The target is a long-chain acyl-CoA thioesterase, FadM, from Sporosarcina; the sequence shown may be only one domain of it. Enzymes of this kind split acyl-CoA into a free fatty acid and coenzyme A. The binder is a 90-residue miniprotein.

Target sequence: MKISTEIQVMNEDIDIFNHMNYKRYIEHLENERAEWFRSINIPFSAMVARNIAAVILKLEVEYVKEAQLGERLTIKTKPMKMGTKSFSLKQVIYNENNEVMTKSICTFVMFDTSTRNSIPVVEEIARHFHHSKIT

Starting binder sequence: DDALNAEIEALIEQLRELGMDVSITVEDVVVKDEDDDEPEPVRRMRIDVDGQELTVEAPQPFSDDELKEAALAVLAHRLKRRRRALARAQ

Folding the sequences together gives this model.
């Protein structure tokens, strides 16, 4: 499952030098990860109801190009890789010219909040990942 | 199936009653990701609420009911967010 969202750089996103604040990139990336879980029918509220969580282990962000006020950006989010108890999402932000603005990898650990232990990735998430098998 | 369609239509109507433009389209396309060597068939759904577009690309096989459930979740979130914003503006 891949998602793509269009946003426009607004005044609230801009610092005093008229370019997008780096914290705003992180917020947009976070919002789109939430949208990805929603789009696969396991929103955070459903996880809470089941006493599970996808806990961020690592967030990697590469800032390639700065965005300006009024620019339209496209944020793409897709599954990247899965282990037994972990999985990662890859996100890329593009401008109107399809140039890369930001790259991100977010790695999660699957967690049972009632036992406070890591657990295998739940089926609702795992089914969106591929395992490479060497023949 | 008919129940999911009725729920989607109800959410769309409620968003439109709040003054928002809503459109949904679904198409079957073949896409090539820059990270992948092979083109793959996907179901592409586009949901636009007041100019804020979300595109979902689901690899085949992916059922109509699964797409409708995703649409429900997205629309319900957009409606909740809009209602919260209106309530704060009182």
């Amino acid at each position: 499952m891949k998602i793509s969202t269009e946003i426009q750089v607004m005044n609230e996103d801009i610092d005093i030098f008229n370019h997008m604040n780096y914290k705003r990139y992180i917020e947009h990336l976070e919002n789109e990860r939430a949208e990805w879980f929603r789009s696969i029918n396991i929103p955070f509220s459903a996880m809470v109801a089941r006493n599970i969580a996808a806990v961020i282990l690592k967030l990697e962000v590469e800032y390639v190009k700065e965005a300006q006020l009024g620019e339209r950006l496209t944020i793409k989010t897709k599954p990247m890789k899965m282990g037994t108890k972990s999985f990662s999402l890859k996100q890329v932000i593009y401008n109107e010219n399809n140039e890369v603005m930001t790259k991100s990898i977010c790695t999660f650990v699957m967690f049972d909040t009632s036992t406070r232990n890591s657990i295998p990735v739940v089926e609702e998430i795992a089914r969106h990942f591929h395992h490479s098998k060497i023949t | 199936d008919d129940a999911l369609n009725a729920e989607i239509e109800a959410l769309i109507e409620q968003l439109r009653e709040l003054g928002m433009d809503v459109s949904i389209t679904v198409e079957d396309v073949v896409v090539k990701d820059e990270d992948d060597d092979e083109p793959e068939p996907v179901r592409r759904m586009r949901i636009d609420v007041d100019g804020q577009e979300l595109t979902v690309e689901a690899p085949q096989p992916f059922s109509d009911d699964e797409l409708k459930e995703a649409a429900l979740a997205v629309l319900a979130h957009r409606l909740k967010r809009r209602r919260r914003a209106l309530a704060r503006a009182q």

The site combines an edge strand, a helix and a patch of positive charge. On the target, Met1 and the strand from Lys2 to Glu6 lie near a helix that carries Glu35, Arg38, Ser39 and Ile40. Lys78, Lys90 and Tyr94 come from other strands, Asn41 and Pro43 from a loop, and Arg127 and His128 from a second helix.

The starting binder meets this surface with three elements. The acidic loop residues Asp33 and Asp35 form salt bridges with the target's lysines. Strand 3 pairs with the target's edge strand through the backbones of Thr55 and Glu57, while Leu54, Val56 and Ala58 offer nonpolar side chains. Helix 2 brings Glu66 to Arg127, Ala70 to Ser39 and Asn41, and His77 to Arg38.

Everything here, structures and outcomes alike, is computed from predicted models of the interface, not measured, so whether any of these designs really binds is unknown. Each trial starts from the current lead, which at first is the starting binder.

## Trial 1: A70R

The mutation A70R, on binder helix 2, is predicted to bind much more weakly, so the current lead stays. In the lead, Ala70 sits against the target's Ser39, and its backbone hydrogen-bonds to Asn41. With arginine there, the model offers no placement reliable enough to read contacts from. A likely reason is size: a long, charged side chain replaces a very small one where the two surfaces already meet closely.

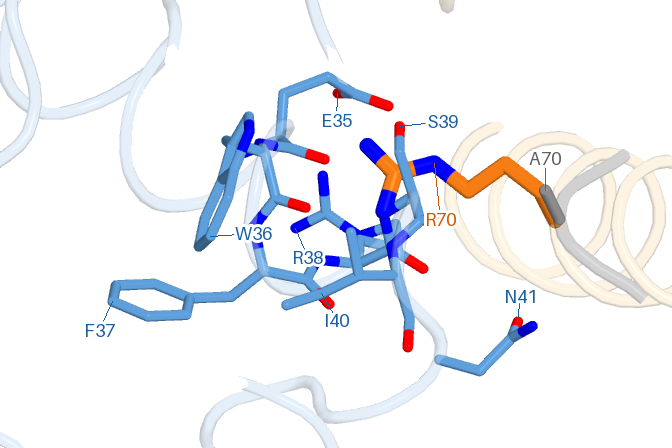
Close-up of A70R, with the variant laid onto the earlier design's pose: old side chain gray, new one orange, and target residues Glu35 to Asn41 blue. Throughout, dashed lines are the polar contacts of just the one model drawn; the description keeps to bonds found in a majority of the models.

## Trial 2: D36F

D36F changes a residue in the binder's acidic loop, and the variant is predicted to bind more weakly than the current lead, which is kept. Asp36 has no lasting contact of its own, and Phe36 manages only a light touch on the target's Lys78. Elsewhere, the backbone hydrogen bond from Ala70 to Asn41 disappears. The loss may reflect charge, since an acid gives way to a neutral aromatic ring near several target lysines.

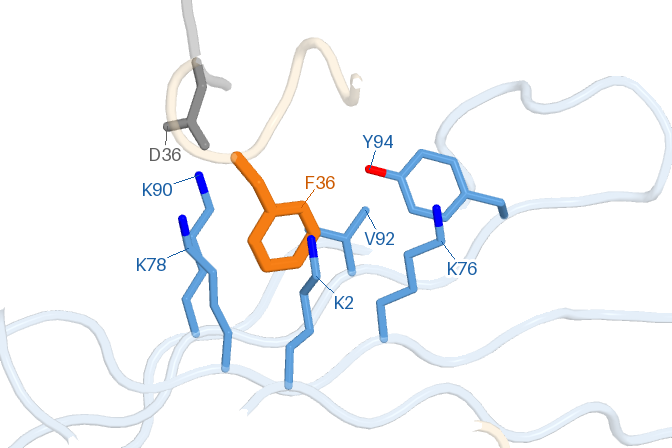
Close-up of D36F, with the old binder laid onto the new pose and target residues Lys2, Lys76, Lys78, Lys90, Val92 and Tyr94 drawn.

## Trial 3: V74I

On helix 2, V74I adds a little nonpolar bulk. It is predicted to bind more tightly and becomes the current lead. The contacts at the site itself do not explain this: Val74 grazes Glu35, Arg38 and Ser39 of the target, whereas Ile74 grazes only Glu35. The one recorded gain lies on strand 3, where the binder's Val56 now also rests against Ser39. The cause remains open.

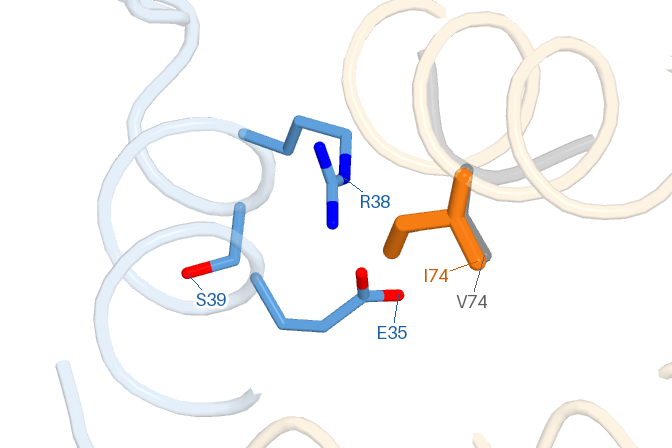
Close-up of V74I, with target residues Glu35, Arg38 and Ser39 drawn.

## Trial 4: E69N

The mutation E69N, also on helix 2, leaves predicted binding about the same, and the current lead stays. Glu69 makes slight contact with the target's Asn41, and so does Asn69. Losing the negative charge appears to matter little here, probably because neither side chain has a firm partner on the target.

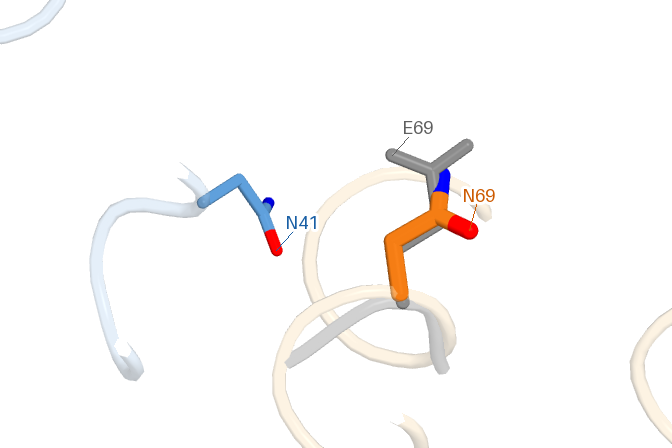
Close-up of E69N, with target residue Asn41 drawn.

## Trial 5: Q52K/A58P/F62D

Two of these mutations, Q52K and A58P, are on strand 3, and F62D is in the loop that follows. Together they are predicted to bind much more weakly, and the current lead is retained. Gln52 lightly touches the target's Glu6, a contact Lys52 does not keep. Ala58 and Phe62 both lie against Met1; Pro58 only grazes it, and Asp62 has no steady partner.

The damage spreads further. Asp35 loses its salt bridge with Lys90, the backbones of Glu66 and Ala70 lose their hydrogen bonds to Asn41, and the binder's Arg78 comes close to the like-charged Arg38. Weaker nonpolar cover over Met1 is a plausible contributor, but the three mutations cannot be separated.

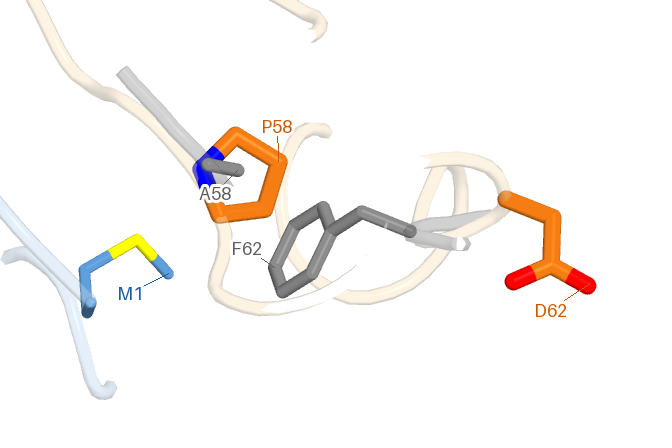
Close-up of F62D and A58P, with the old binder laid onto the new pose and target residue Met1 drawn.

## Trial 6: D33L

With D33L in the acidic loop, the binder is predicted to bind more weakly, and the current lead stays. Asp33 rests on the target's Lys2 and forms salt bridges with Lys2 and Lys78, while Leu33 makes no steady contact. Neighboring Glu34 picks up a salt bridge with Lys78, but Asp35 loses its own with Lys78 and Lys90. The likely reason is charge: leucine cannot pair with lysine, and one new salt bridge does not seem to make up for those lost.

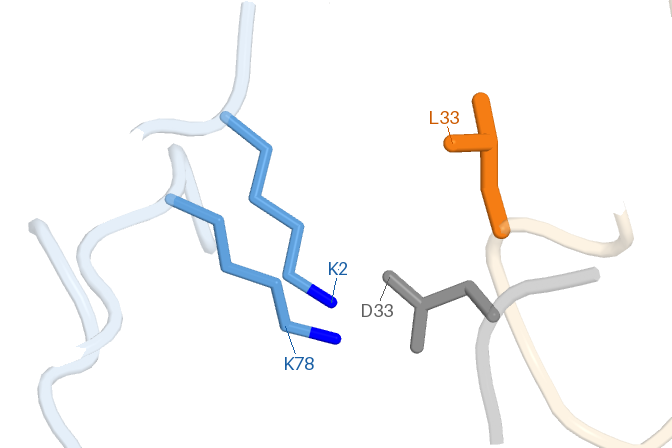
Close-up of D33L, with target residues Lys2 and Lys78 drawn.

## Trial 7: E40L/E53F/E69N

This trial joins E40L on strand 2, E53F on strand 3 and E69N on helix 2. Predicted binding is about the same, so the current lead does not change. Glu40 forms a salt bridge with the target's Lys2, which Leu40 cannot. At position 53 the backbone pairing with Glu6 survives, and the phenylalanine removes a negative charge that had sat close to that glutamate. Asn69 still only skims Asn41.

Glu66 gains a hydrogen bond to His128, while the backbones of Glu66 and Ala70 lose theirs to Asn41. Gains and losses may roughly cancel, though the combination hides what each mutation does.

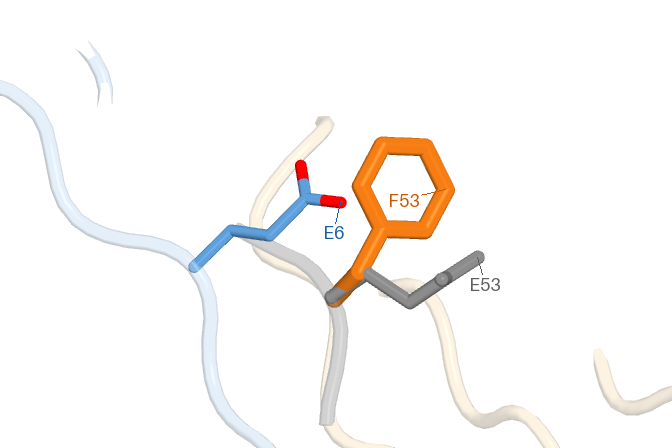
Close-up of E53F, with target residue Glu6 drawn.

## Trial 8: D35E

D35E lengthens an acid in the loop by one carbon, and predicted binding stays about the same; the current lead is kept. Asp35 and Glu35 of the binder both form salt bridges with the target's Lys78 and Lys90. The shared negative charge probably matters more here than the exact length of the side chain.

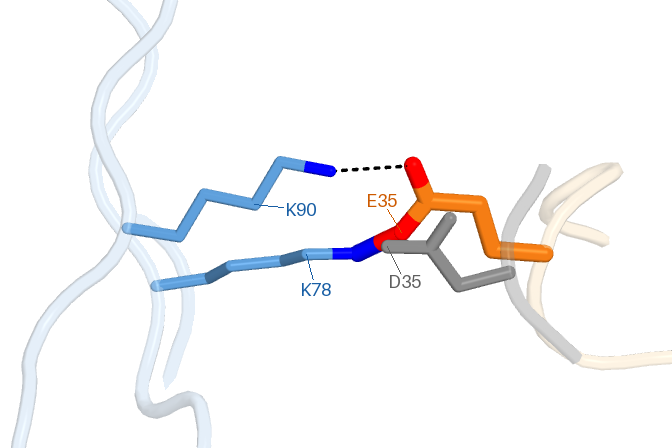
Close-up of D35E, with target residues Lys78 and Lys90 drawn.

## Trial 9: L54R

L54R puts a charged side chain in the middle of strand 3, and it is predicted to bind much more weakly. The current lead stays. Leu54 lies against the target's Ile3 and Glu35. Arg54 keeps Glu35, adds salt bridges with Glu32 and Glu35 and a hydrogen bond to Thr5, but gives up Ile3.

Other contacts shift as well: Val56 leaves Ser39, Phe62 moves from Met1 to His131, and the backbone of Glu66 lets go of Asn41. The new polar contacts evidently do not compensate in the model, perhaps because this spot favors a nonpolar side chain beside Ile3.

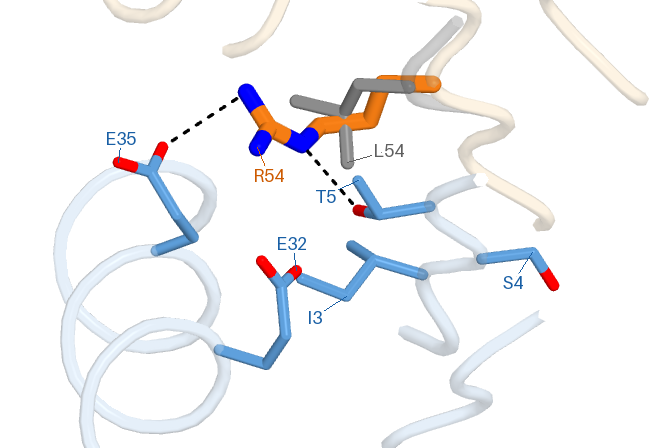
Close-up of L54R, with target residues Ile3, Ser4, Thr5, Glu32 and Glu35 drawn.

## Trial 10: E57R/F62E/E66D

E57R is on strand 3, F62E in the following loop and E66D on helix 2. The triple variant is predicted to bind much more weakly, and the current lead remains. In that lead, the backbone of Glu57 pairs with Lys2, Phe62 covers Met1, and Glu66 joins Arg127 through a salt bridge and Asn41 through its backbone. The variant's modelled position is too uncertain to say what replaces these contacts. Arginine near Lys2 sets like charges together, which may contribute, but no single mutation can be blamed.

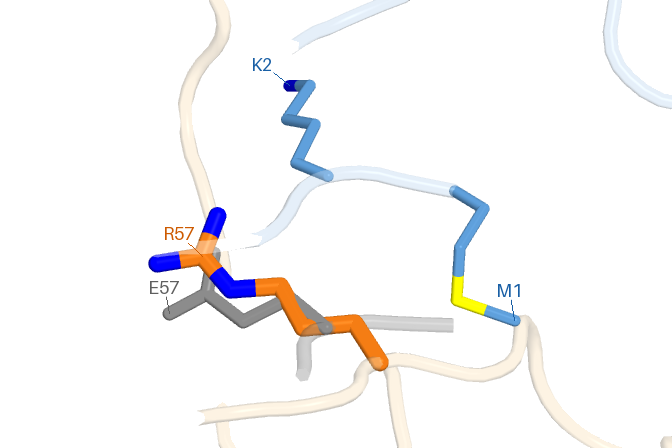
Close-up of E57R, with the variant laid onto the earlier design's pose and target residues Met1 and Lys2 drawn.

## Trial 11: E57Q

Here E57Q stands alone, and it too is predicted to bind much more weakly, leaving the current lead in place. Glutamine is nearly the same size as glutamate but carries no charge. The known contact of Glu57 is its backbone pairing with the target's Lys2, and the variant's pose is too unsure to show whether that persists. The result suggests that a negative charge near Lys2 helps, even though no salt bridge appears there.

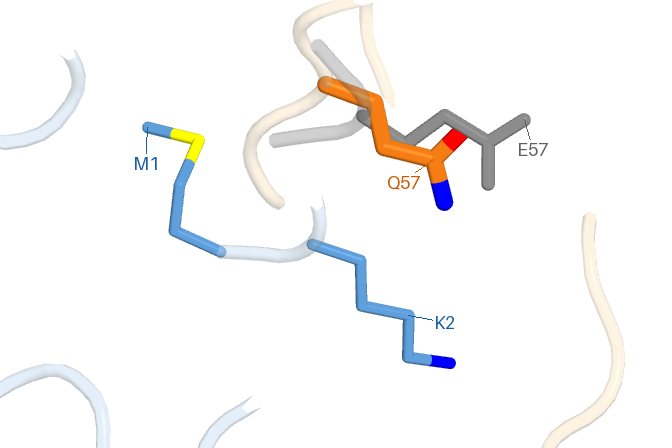
Close-up of E57Q, with the variant laid onto the earlier design's pose and target residues Met1 and Lys2 drawn.

## Trial 12: E57D

E57D keeps the acid and shortens it. The variant is predicted to bind more tightly and becomes the current lead. Asp57 retains the backbone pairing with the target's Lys2, while on helix 2 His77 loses its hydrogen bond to Arg38. Keeping the negative charge fits the idea that an acid suits this position, but the contacts do not show why the shorter one does better.

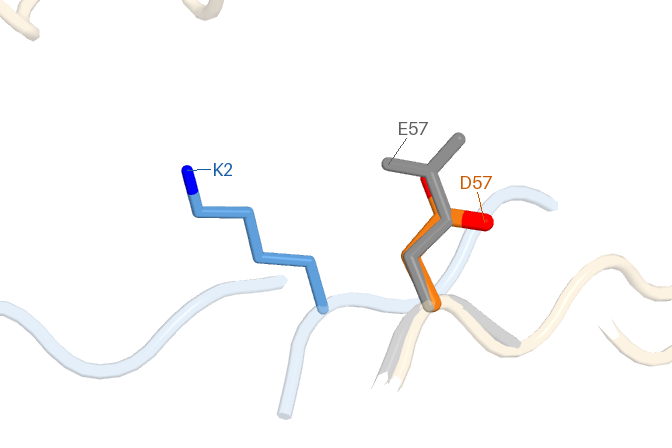
Close-up of E57D, with target residue Lys2 drawn.

## Trial 13: E34V/P59K/E66F

E34V lies in the acidic loop, P59K in the loop after strand 3 and E66F on helix 2. Combined, they are predicted to bind much more weakly, and the current lead holds. Glu34 and Pro59 make only slight contact, with the target's Tyr94 and Met1 respectively. Glu66 does more, through its salt bridge with Arg127 and its backbone hydrogen bond to Asn41. None of the three new residues can be placed with confidence. Phenylalanine cannot replace the charge facing Arg127, a possible part of the loss, but the trial does not isolate it.

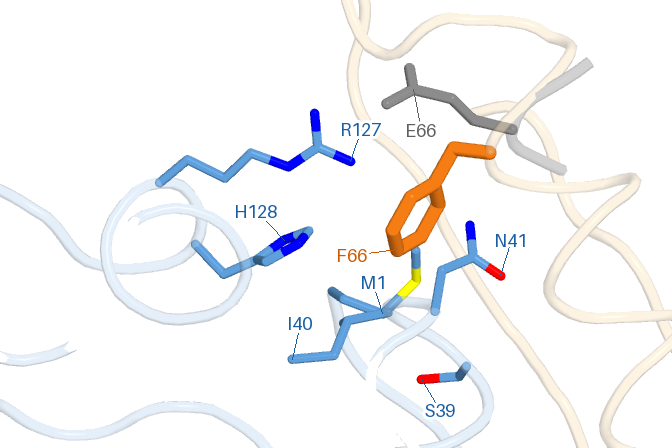
Close-up of E66F, with the variant laid onto the earlier design's pose and target residues Met1, Ser39, Ile40, Asn41, Arg127 and His128 drawn.

## Trial 14: V56S

V56S is a single mutation on strand 3, predicted to bind much more weakly; the current lead stays. Val56 nestles against the target's Met1, Ile3 and Ser39. For Ser56 the model settles on no dependable arrangement. Serine is smaller and more polar, so it probably fills this largely nonpolar spot poorly.

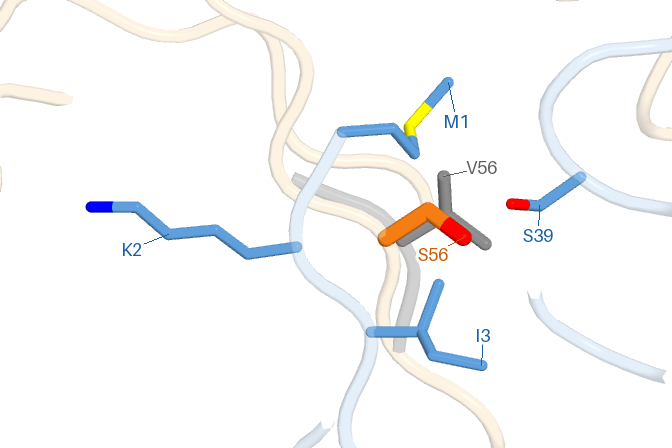
Close-up of V56S, with target residues Met1, Lys2, Ile3 and Ser39 drawn.

## Trial 15: E53N

With E53N on strand 3, predicted binding is about the same, and the current lead is unchanged. The backbone pairing with the target's Glu6 carries over from Glu53 to Asn53, and the close approach of two negative charges is gone. Relieving that repulsion seems to be worth little by itself.

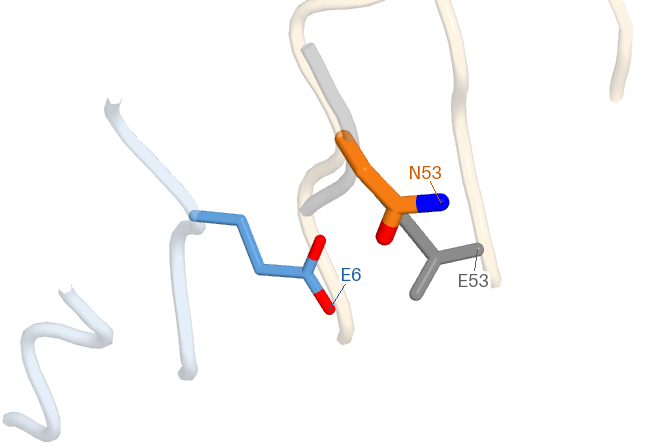
Close-up of E53N, with target residue Glu6 drawn.

## Trial 16: A73I

A73I enlarges a small nonpolar residue on helix 2. It is predicted to bind more tightly and becomes the current lead. Ala73 touches only the target's Arg38, while Ile73 reaches Arg38, Asn41 and Pro43. The larger side chain probably helps by covering more of the target's surface.

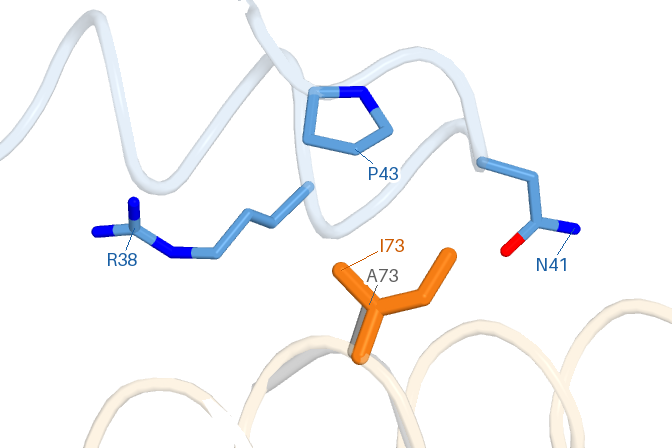
Close-up of A73I, with target residues Arg38, Asn41 and Pro43 drawn.

## Trial 17: D1S/E53V/E69N

D1S is in the loop at the binder's start, E53V on strand 3 and E69N on helix 2. The set is predicted to bind more tightly and becomes the current lead. Neither Asp1 nor Ser1 has a steady contact. Val53 keeps the backbone pairing with the target's Glu6 and removes the nearby like charge. Asn69 now hydrogen-bonds to Asn41 and lies against it, more than it does in trials 4 and 7.

Against this, the binder's Arg78 comes near Arg38. The firmer hold on Asn41 may help, but the credit belongs to the set.

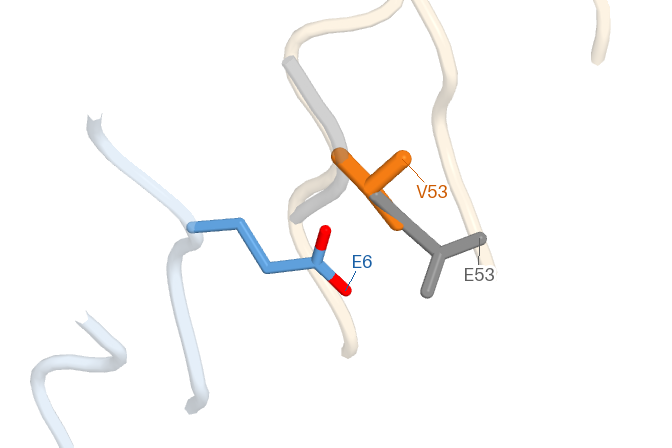
Close-up of E53V, with target residue Glu6 drawn.

## The final design

The last lead is the best design overall. It carries D1S, E53V, E57D, E69N, A73I and V74I, and is predicted to bind much more tightly than the starting binder.

Final binder sequence: SDALNAEIEALIEQLRELGMDVSITVEDVVVKDEDDDEPEPVRRMRIDVDGQVLTVDAPQPFSDDELKNAALIILAHRLKRRRRALARAQ

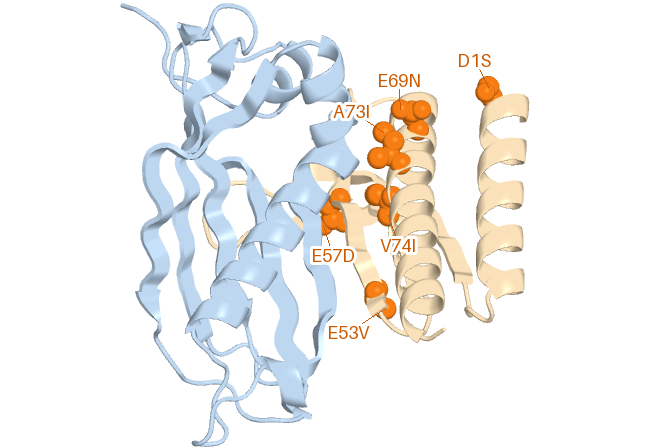
The whole final complex, target pale blue and binder pale orange, with the side chains that differ from the start shown as orange spheres.

## What this target wants from a binder

The predictions favor an acidic loop facing Lys2, Lys78 and Lys90. Position 33 does better with aspartate than leucine, position 35 accepts either acid, and phenylalanine is unfavorable at 36.

Along strand 3, the backbone should keep pairing with the target's edge strand. Positions 54 and 56 favor the nonpolar leucine and valine over arginine and serine. Position 57 favors an acid, with aspartate ahead of glutamate and glutamine poor. Position 53 is tolerant as long as its backbone pairing remains.

On helix 2, position 70 should stay small, while 73 and 74 gain from isoleucine, though the reason at 74 is unclear. Position 69 takes glutamate or asparagine. Keeping Phe62 over Met1 and Glu66 by Arg127 looks prudent, but they were changed only alongside other residues, so that advice is tentative.

Above all, the predictions warn against placing charge or polarity in the nonpolar part of the strand, bulk at position 70, or neutral side chains where the acids at 33 and 57 face lysine.